The target is a methyltransferase FkbM domain-containing protein from Cyanophyceae.

Target sequence: MPLTRIVPQGISYPYDIKRIAKNRKIKTIFDVGANIGQTSRFLNWHFPQAEIFAFEPINETFKTLQKNTHYLNKIQCFHSALGSHESEKLIYIREDSELNTLIEPSELPSNFKKTETVKITTIDTIAKKHQLTSIDILKMDVQGYELEVIYGAEFYVKNNLINFIYAEIDFDEHNKECQDFGELNKFLVKNNFKFSGFYEVFRWGENKRYFGFCNALFVNCNL

Starting minibinder sequence: DYVKEVRELLDKGMVEAALFVLMKEMEKIIYNLDDEKEKEGIALMREVADKGDEEIRELVKDFIR

Predicted starting complex, target first:
């Protein structure tokens, strides 16, 4: 039965990925910026056979991620960020864990709580170590660090081994805490991806009059 | 209350609409890490399967197993 009969195209990105993939199985998922596990469990619901690699660098958040996913044998958690090269970085922890970013602030955030040193590795390192033939879904919500994550996947990007990229974006190139769509799209188009659609639009202001951010889906042209 | 809405649609024989409402609600329940509501929703998915045709039952089985 076609999923479009139940959930129309353009509404839910897991159903649209299933439609685009057709007979291809989704086997490997990277959840980058996994936080407390909401997306990892959501993707496990939609793709119960897929191996999910969940990355969360913040120690307290990582412990909660493990707690919320420990009984799901398809989810593997990594206490690390992903970036362009192996390193360690000092980050500024905020009260709202969803706003923690590896982008260095020019001033201390207004909701600053403490600092923490986090490990950074690369997609290429992790994926090669686990002998992954592909990454079917690369989900990123890393508050402006998305291109750095992708730069660390030089081998997998160059060889067309990443099938779908789903990333949180906005359209304000001056907001360094959210990935600019234009920059991301420009890079991905040069690397054999094509933009597929926007999902999960957040609006703000009186009567939700203003666009805030959303997520963009990109599909590898080799699919 | 999504349970009431789903059951009302089932009572009207609108199985596909009931499944759509339930599947959309299940996405929210799962994302919010609400284990108790997840159990409730899975039980309701079995009710939808019982009222559905073979295509509906096949679709639902991927989500209840």
């Amino acid at each position: 039965m076609p999923l479009t009969r139940i959930v129309p195209q353009g509404i839910s990105y897991p159903y649209d990925i299933k439609r685009i993939a057709k007979n291809r199985k989704i086997k490997t998922i990277f959840d980058v910026g996994a936080n407390i596990g909401q997306t990892s469990r959501f993707l496990n619901w939609h793709f119960p056979q897929a191996e999910i690699f969940a990355f969360e660098p913040i120690n307290e958040t990582f412990k909660t991620l493990q707690k919320n996913t420990h009984y799901l044998n398809k989810i593997q958690c990594f206490h690390s960020a992903l970036g362009s090269h192996e390193s360690e970085k000092l980050i500024y922890i905020r009260e709202d864990s969803e706003l923690n970013t590896l982008i260095e602030p020019s001033e201390l955030p207004s909701n600053f709580k403490k600092t923490e040193t986090v490990k950074i590795t690369t997609i290429d390192t992790i994926a090669k170590k686990h002998q992954l033939t592909s990454i079917d879904i690369l989900k990123m919500d890393v508050q402006g660090y998305e291109l750095e994550v992708i730069y660390g996947a030089e081998f997998y990007v160059k060889n067309n081994l990443i099938n779908f990229i789903y990333a949180e974006i906005d359209f304000d190139e001056h907001n360094k805490e959210c990935q600019d769509f234009g920059e991301l799209n420009k890079f991905l188009v040069k690397n054999n991806f094509k933009f597929s659609g926007f999902y999960e639009v957040f609006r703000w202001g009186e009567n939700k009059r203003y666009f805030g951010f959303c997520n963009a889906l990109f599909v590898n042209c080799n699919l | 209350d999504y349970v009431k809405e789903v059951r009302e649609l089932l009572d009207k024989g609108m199985v596909e609409a009931a499944l759509f409402v339930l599947m959309k609600e299940m996405e929210k329940i799962i994302y919010n890490l609400d284990d108790e509501k997840e159990k409730e929703g899975i039980a309701l998915m079995r009710e939808v399967a019982d009222k559905g045709d073979e295509e509906i039952r096949e679709l639902v089985k991927d989500f209840i197993r």

Nothing here was measured: every structure and every effect on binding is a computed prediction.

## Mutant 1: L59Y

Is L59Y, in the binder's fourth helix, likely to harm binding? No, it is predicted to be neutral. Leu59 packs against target Met1, Leu3 and Ile6. Tyrosine trades Ile6 for Pro2 and hydrogen-bonds to target Tyr15. Elsewhere, binder Asp35 gains a hydrogen bond to target Tyr71, while binder Leu19 leaves target Ile6 and binder Glu27 loses its bond to target Ser12. These changes may cancel. The starting design remains the template, the best design so far.

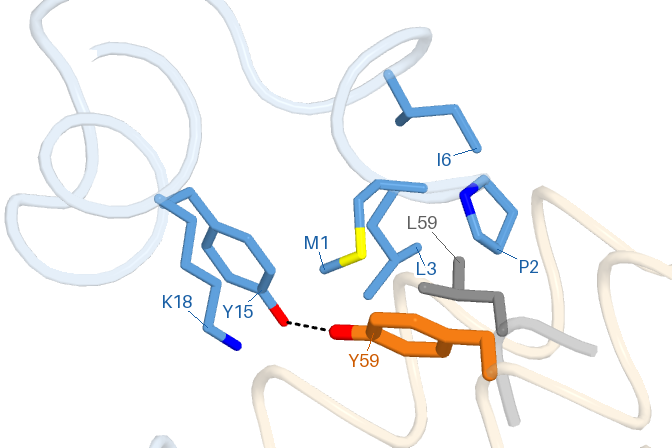
L59Y near target Met1, Leu3, Ile6 and Tyr15, with the old side chain gray, the new one orange and target residues blue. The close-ups each come from a single predicted structure, whose polar contacts are dashed; only those that persist from model to model count as bonds in the text.

## Mutant 2: M26Q

True or false: M26Q and the template should bind about equally? False; the mutant is predicted to bind far worse. Met26, in the binder's second helix, lies against target Trp45. With glutamine, the binder cannot be placed confidently, so there are no new contacts to read. A polar amide is plausibly a poor substitute for a hydrophobic chain against that ring. Met26 stays.

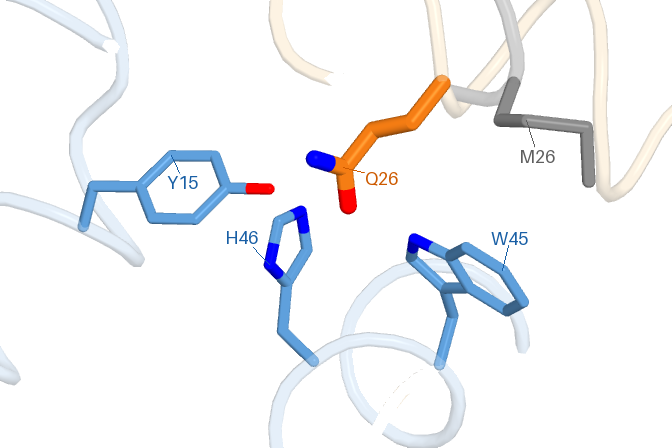
M26Q laid onto the template's pose, near target Tyr15, Trp45 and His46.

## Mutant 3: Y31M and D53K

Is the Y31M, D53K mutant likely to gain or lose affinity? Probably neither; predicted affinity holds. In the second helix, methionine covers target Gln38 and Phe42 as Tyr31 does. In a binder loop, Lys53 gives up aspartate's salt bridge to target Arg5 and finds no lasting partner. That bridge looks dispensable, perhaps because binder Glu16 and Glu55 also pair with Arg5, although the swaps could offset each other. Neither is kept.

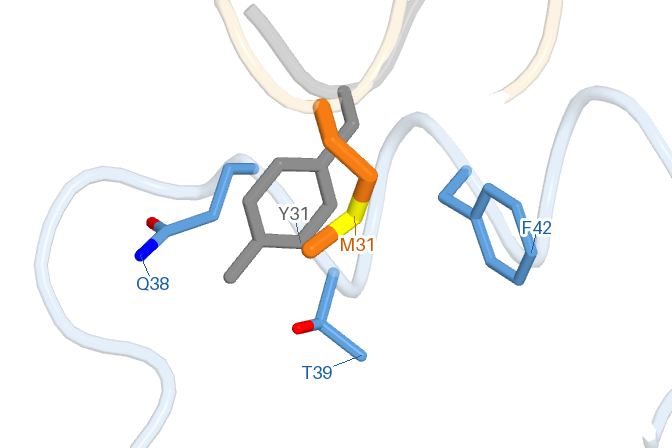
Y31M beside target Gln38, Thr39 and Phe42.

## Mutant 4: M23R

Does M23R improve on the template? No, it is a predicted step backward. Met23, in the second helix, rests on target Tyr15. Arginine keeps that contact and reaches target Val7, which binder Phe20 no longer touches. The likely cost is a charge placed among hydrophobic side chains without a salt bridge to compensate. The swap is dropped.

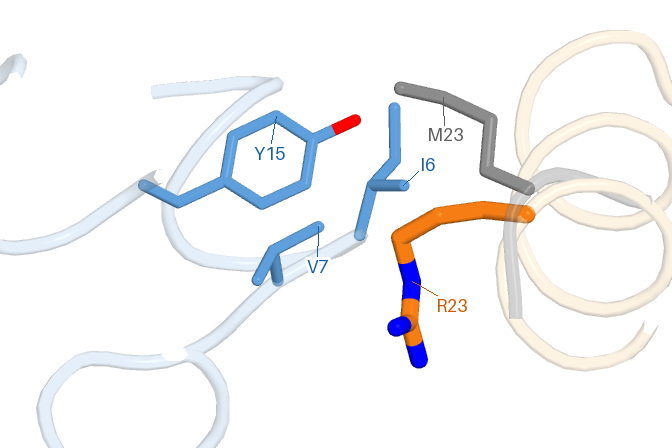
M23R near target Ile6, Val7 and Tyr15.

## Mutant 5: I30V and F63Y

Are I30V and F63Y together likely to harm binding? No, they are predicted to help. In the second helix, the shorter Val30 keeps isoleucine's contact with target Trp45 but lets go of Arg41. In the fourth, Tyr63 retains phenylalanine's packing on target Tyr15 and Trp45, adds His46, and hydrogen-bonds to Lys18 and His46. The added hydroxyl is an appealing explanation, but neither swap is tested alone. This mutant becomes the template.

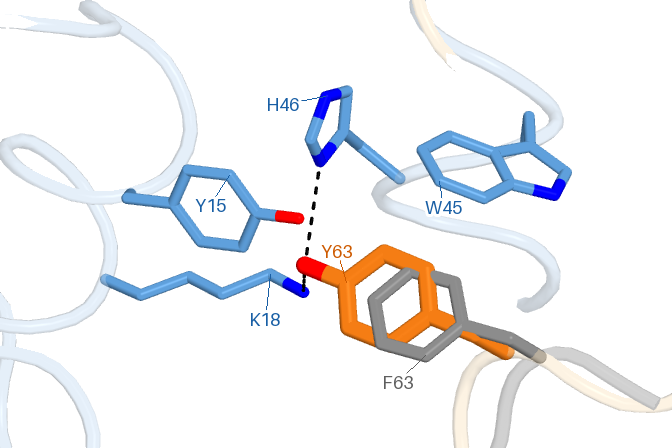
F63Y among target Tyr15, Lys18, Trp45 and His46.

## Mutant 6: E27T

True or false: E27T should bind about as well as the template? False; its predicted binding is far worse. Glu27, in the second helix, hydrogen-bonds to target Ser12 and His46 and packs against Phe42 and His46. Threonine keeps only Phe42, presumably being too short to reach the polar partners. Binder Phe20 also slips off target Val7 and Pro8. Glu27 is retained.

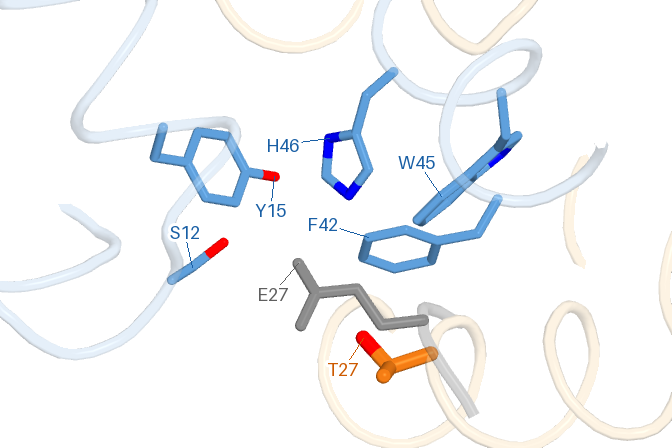
E27T near target Ser12, Phe42 and His46.

## Mutant 7: L59W

Should L59W gain or lose affinity? Neither; the prediction is about level. In the current template, Leu59 touches only target Leu3. Tryptophan keeps this and extends to target Tyr15, while binder Met23 moves from Tyr15 to target Trp45. As with tyrosine, a large ring fits here but seems mainly to redistribute contacts. The template is unchanged.

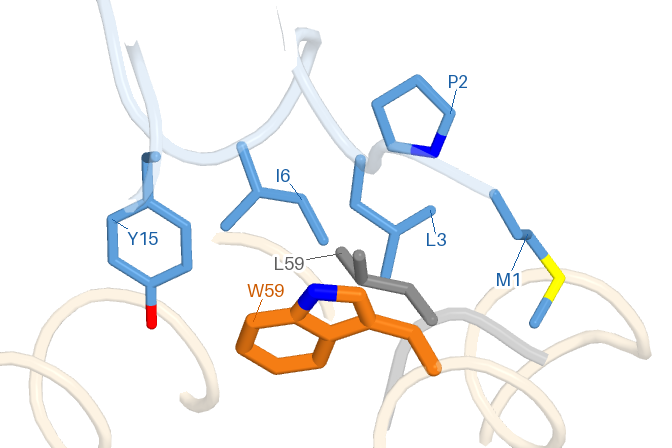
L59W near target Leu3, Ile6 and Tyr15.

## Mutant 8: E27P

Is E27P an improvement on the template? No, it is predicted to bind worse. Proline lies against target Phe42 and Trp45 but cannot make glutamate's hydrogen bonds to Ser12 and His46, and it may strain the helix. Binder Glu16 also loses target Arg5 and Ile6. Threonine and proline both forfeit the same hydrogen bonds, suggesting that these matter, though the contacts do not explain why proline costs less. The swap is discarded.

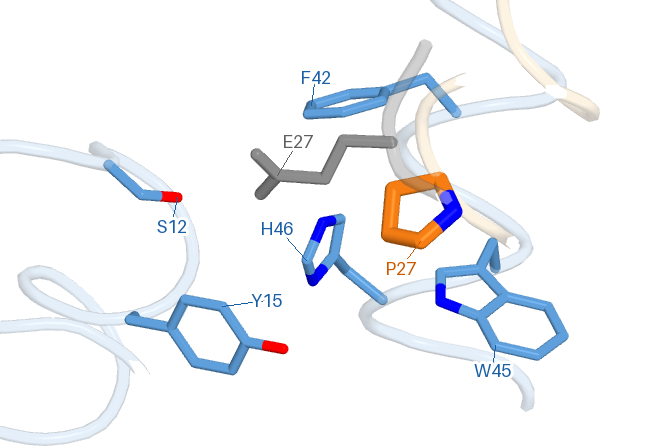
E27P near target Ser12, Phe42, Trp45 and His46.

## Mutant 9: L33Q and E55D

Is combining L33Q with E55D likely to harm binding? Yes, harm is predicted. Leu33, in a binder loop, nestles against target Ile36, Gln38, Arg41 and Asn68. Glutamine replaces the Ile36 packing with a hydrogen bond to its backbone and keeps the rest. In the fourth helix, Asp55 preserves glutamate's contact with target Pro2 and salt bridge to Arg5. Lost hydrophobic burial at 33 is a plausible cause, but the swaps are not separated. Both are dropped.

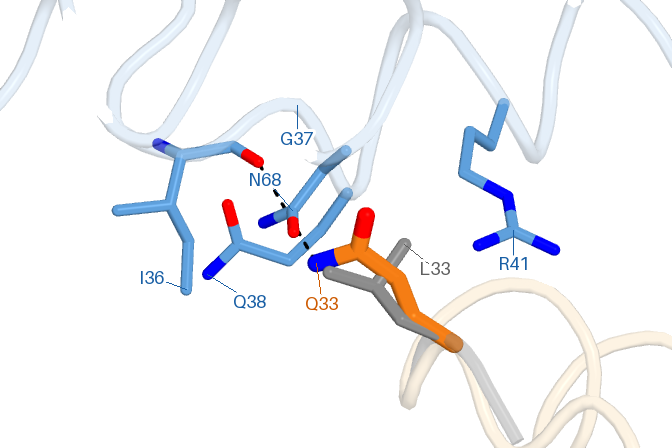
L33Q among target Ile36, Gln38, Arg41 and Asn68.

## Mutant 10: M23I, M26F and E27V

True or false: the M23I, M26F, E27V mutant should match the template? False; it is predicted to bind far worse. In the template, these second-helix positions meet target Tyr15, Trp45, and the Ser12, Phe42 and His46 group, respectively. The mutant has no reliable placement on the target. Valine cannot supply glutamate's hydrogen bonds, which fits the earlier results at 27, but any of the swaps could contribute. None is kept.

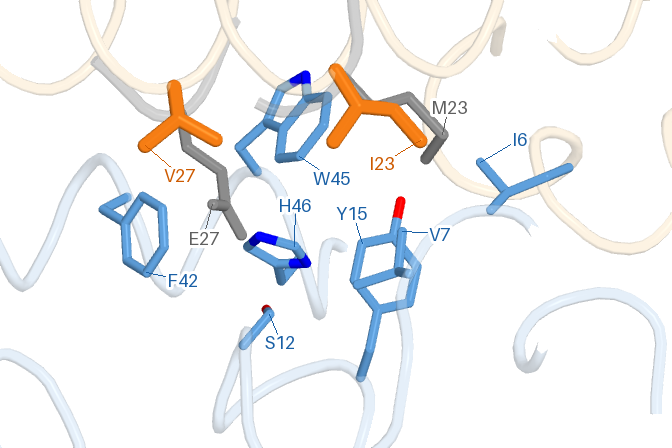
E27V and M23I near target Ser12, Tyr15, Phe42, Trp45 and His46.

## Mutant 11: L59A

Is L59A likely to gain or lose affinity? It is predicted to gain. Alanine keeps leucine's contact with target Leu3 and adds Pro2, while binder Met23 gains target Trp45 and binder Met45 loses it. A small side chain may let the fourth helix settle against the start of the target chain. Yet tyrosine and tryptophan are tolerated here, so simple crowding cannot be the whole explanation. L59A joins the template.

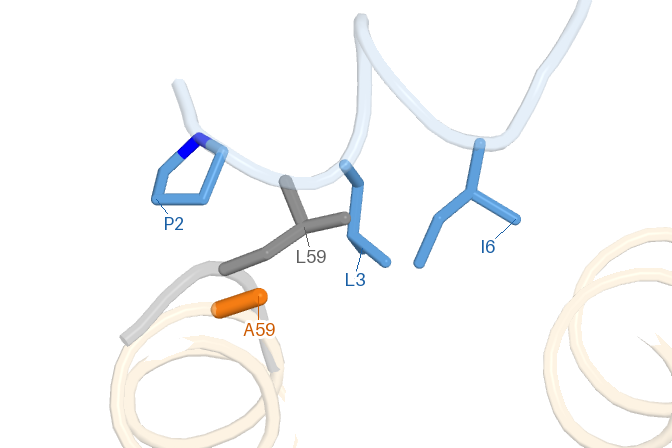
L59A beside target Pro2, Leu3 and Ile6.

## Mutant 12: M26W, V30W and Y31Q

Do M26W, V30W and Y31Q together improve on the template? No, predicted binding falls and the binder shifts position. Trp26 abandons target Trp45 for Phe42 and a hydrogen bond to His46. Trp30 keeps Trp45 and adds Phe42, while Gln31 only grazes target Gln38, losing tyrosine's contacts with Thr39 and Phe42. Binder Phe20 leaves target Ile6 and Val7, and binder Glu27 approaches the like-charged target Glu200. The bulky rings may displace the helix, though no swap can be singled out. The template stands.

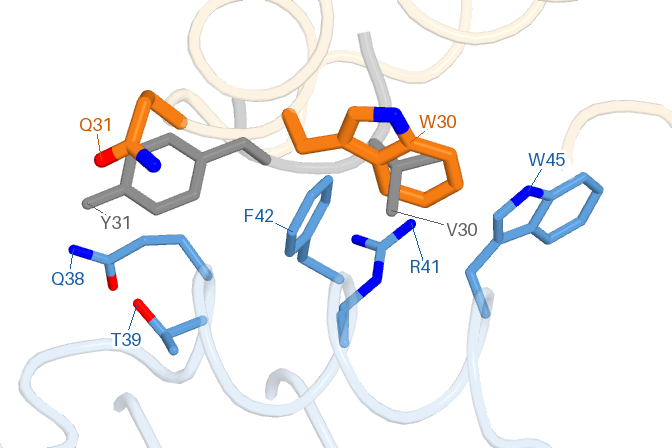
V30W and Y31Q near target Gln38, Thr39, Phe42 and Trp45.

## Mutant 13: V60L

Is V60L likely to hurt binding? No, its predicted effect is neutral. Val60, in the fourth helix, has no consistent contact with the target, and the longer leucine merely brushes target Leu3. That probably buries too little surface to matter. Val60 stays.

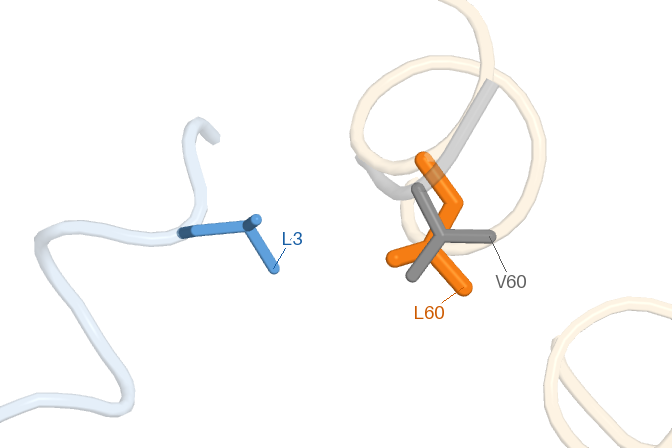
V60L near target Leu3.

## Mutant 14: E55Y and R65L

True or false: the E55Y, R65L mutant should bind about as well as the template? True, the predictions are about equal. Tyr55 exchanges glutamate's salt bridge to target Arg5 for packing on Met1, Arg5 and Ile6, plus hydrogen bonds to the backbone of Pro2 and Arg5. At the binder's tail, Leu65 loses arginine's contact with target Pro48. The added contacts may only repay those lost. Neither swap is carried forward.

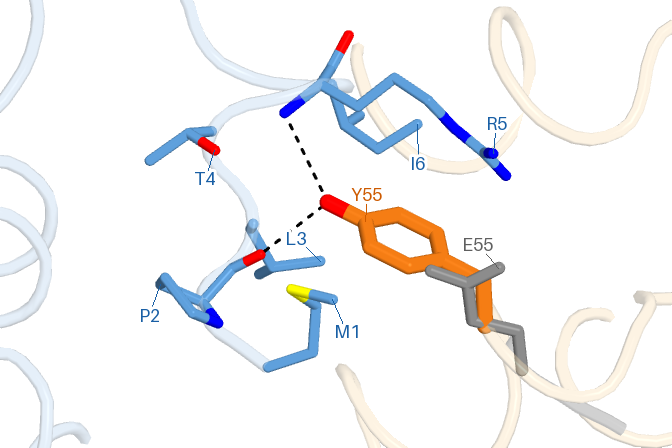
E55Y near target Met1, Pro2, Arg5 and Ile6.

## Mutant 15: Y31K and Y63K

Should Y31K with Y63K gain or lose affinity? A loss is predicted. Lys31 keeps target Phe42 and forms a salt bridge with Glu200, but gives up Gln38 and Thr39. Lys63 still touches target Trp45 and hydrogen-bonds to its backbone, yet loses Leu3 and tyrosine's bonds to Lys18 and His46. It also puts a positive charge near target Lys18. Repulsion and lost ring packing may outweigh the new bridge, though the swaps' shares are unknown. Both tyrosines stay.

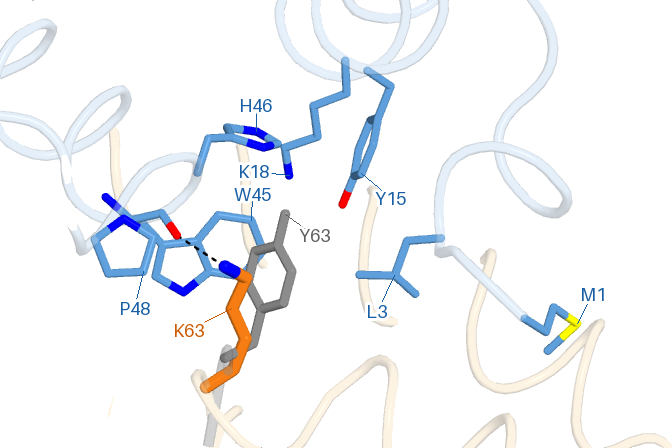
Y63K near target Leu3, Lys18, Trp45 and His46.

## Mutant 16: K24M, A43S and I64L

Do K24M, A43S and I64L together improve on the template? Yes, an improvement is predicted. In the second helix, Lys24 touches target Ile11, whereas Met24 packs against Val7 and Tyr15, a hydrophobic surface that should suit an uncharged chain. Position 43 in the third helix and position 64 in the tail make no lasting target contact before or after. Met24 offers the most visible explanation, but the others could act through the binder's fold. All three enter the template.

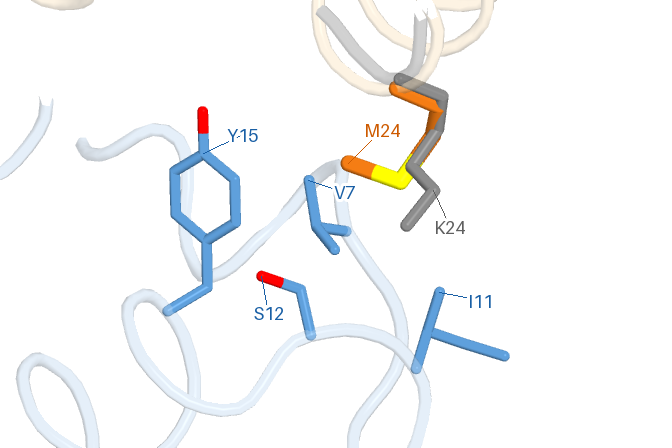
K24M near target Val7, Ile11 and Tyr15.

## What the target wants

The best design overall carries K24M, I30V, A43S, L59A, F63Y and I64L. It is predicted to bind far better than the starting design, with a confidently modelled interface.

Final sequence: DYVKEVRELLDKGMVEAALFVLMMEMEKIVYNLDDEKEKEGISLMREVADKGDEEIREAVKDYLR

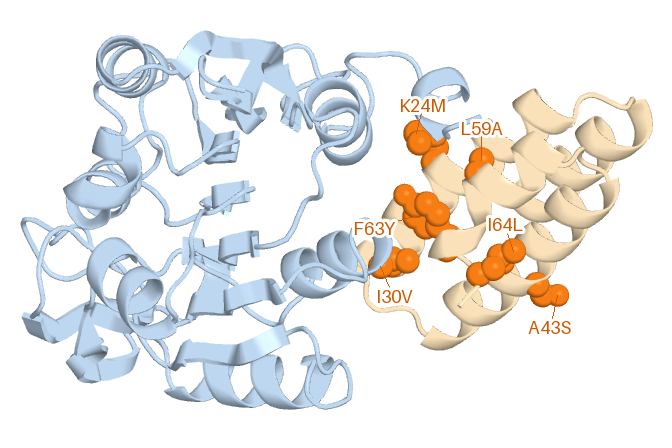
The final complex, with the target pale blue, the binder pale orange and side chains that differ from the start as orange spheres.

The predictions favor a largely hydrophobic second helix with a polar anchor. Binder Leu19, Phe20, Met23 and Met24 cover target Leu3, Ile6, Val7, Pro8 and Tyr15, while binder Met23, Met26 and Val30 gather around target Trp45. The anchor is binder Glu27, which reaches target Ser12 and His46. It and Met26 appear the most sensitive to replacement.

Beyond that helix, the favored binder has leucine at 33 against target Ile36, alanine at 59 beside target Leu3, and tyrosine at 63, combining ring packing with hydrogen bonds to target Lys18 and His46. Binder Asp35 and Glu38 pair with target Arg41, though neither is varied. Position 31 seems to accept tyrosine or methionine against target Phe42, and binder positions 53, 55, 60 and 65 show some latitude.

The predictions argue against arginine at binder position 23, glutamine at 26, and side chains at 27 that cannot reach its hydrogen-bond partners. Less certainly, because the evidence comes from combined swaps, they also disfavor paired tryptophans at 26 and 30, a polar residue at 33, and a positive charge at 63 facing target Lys18.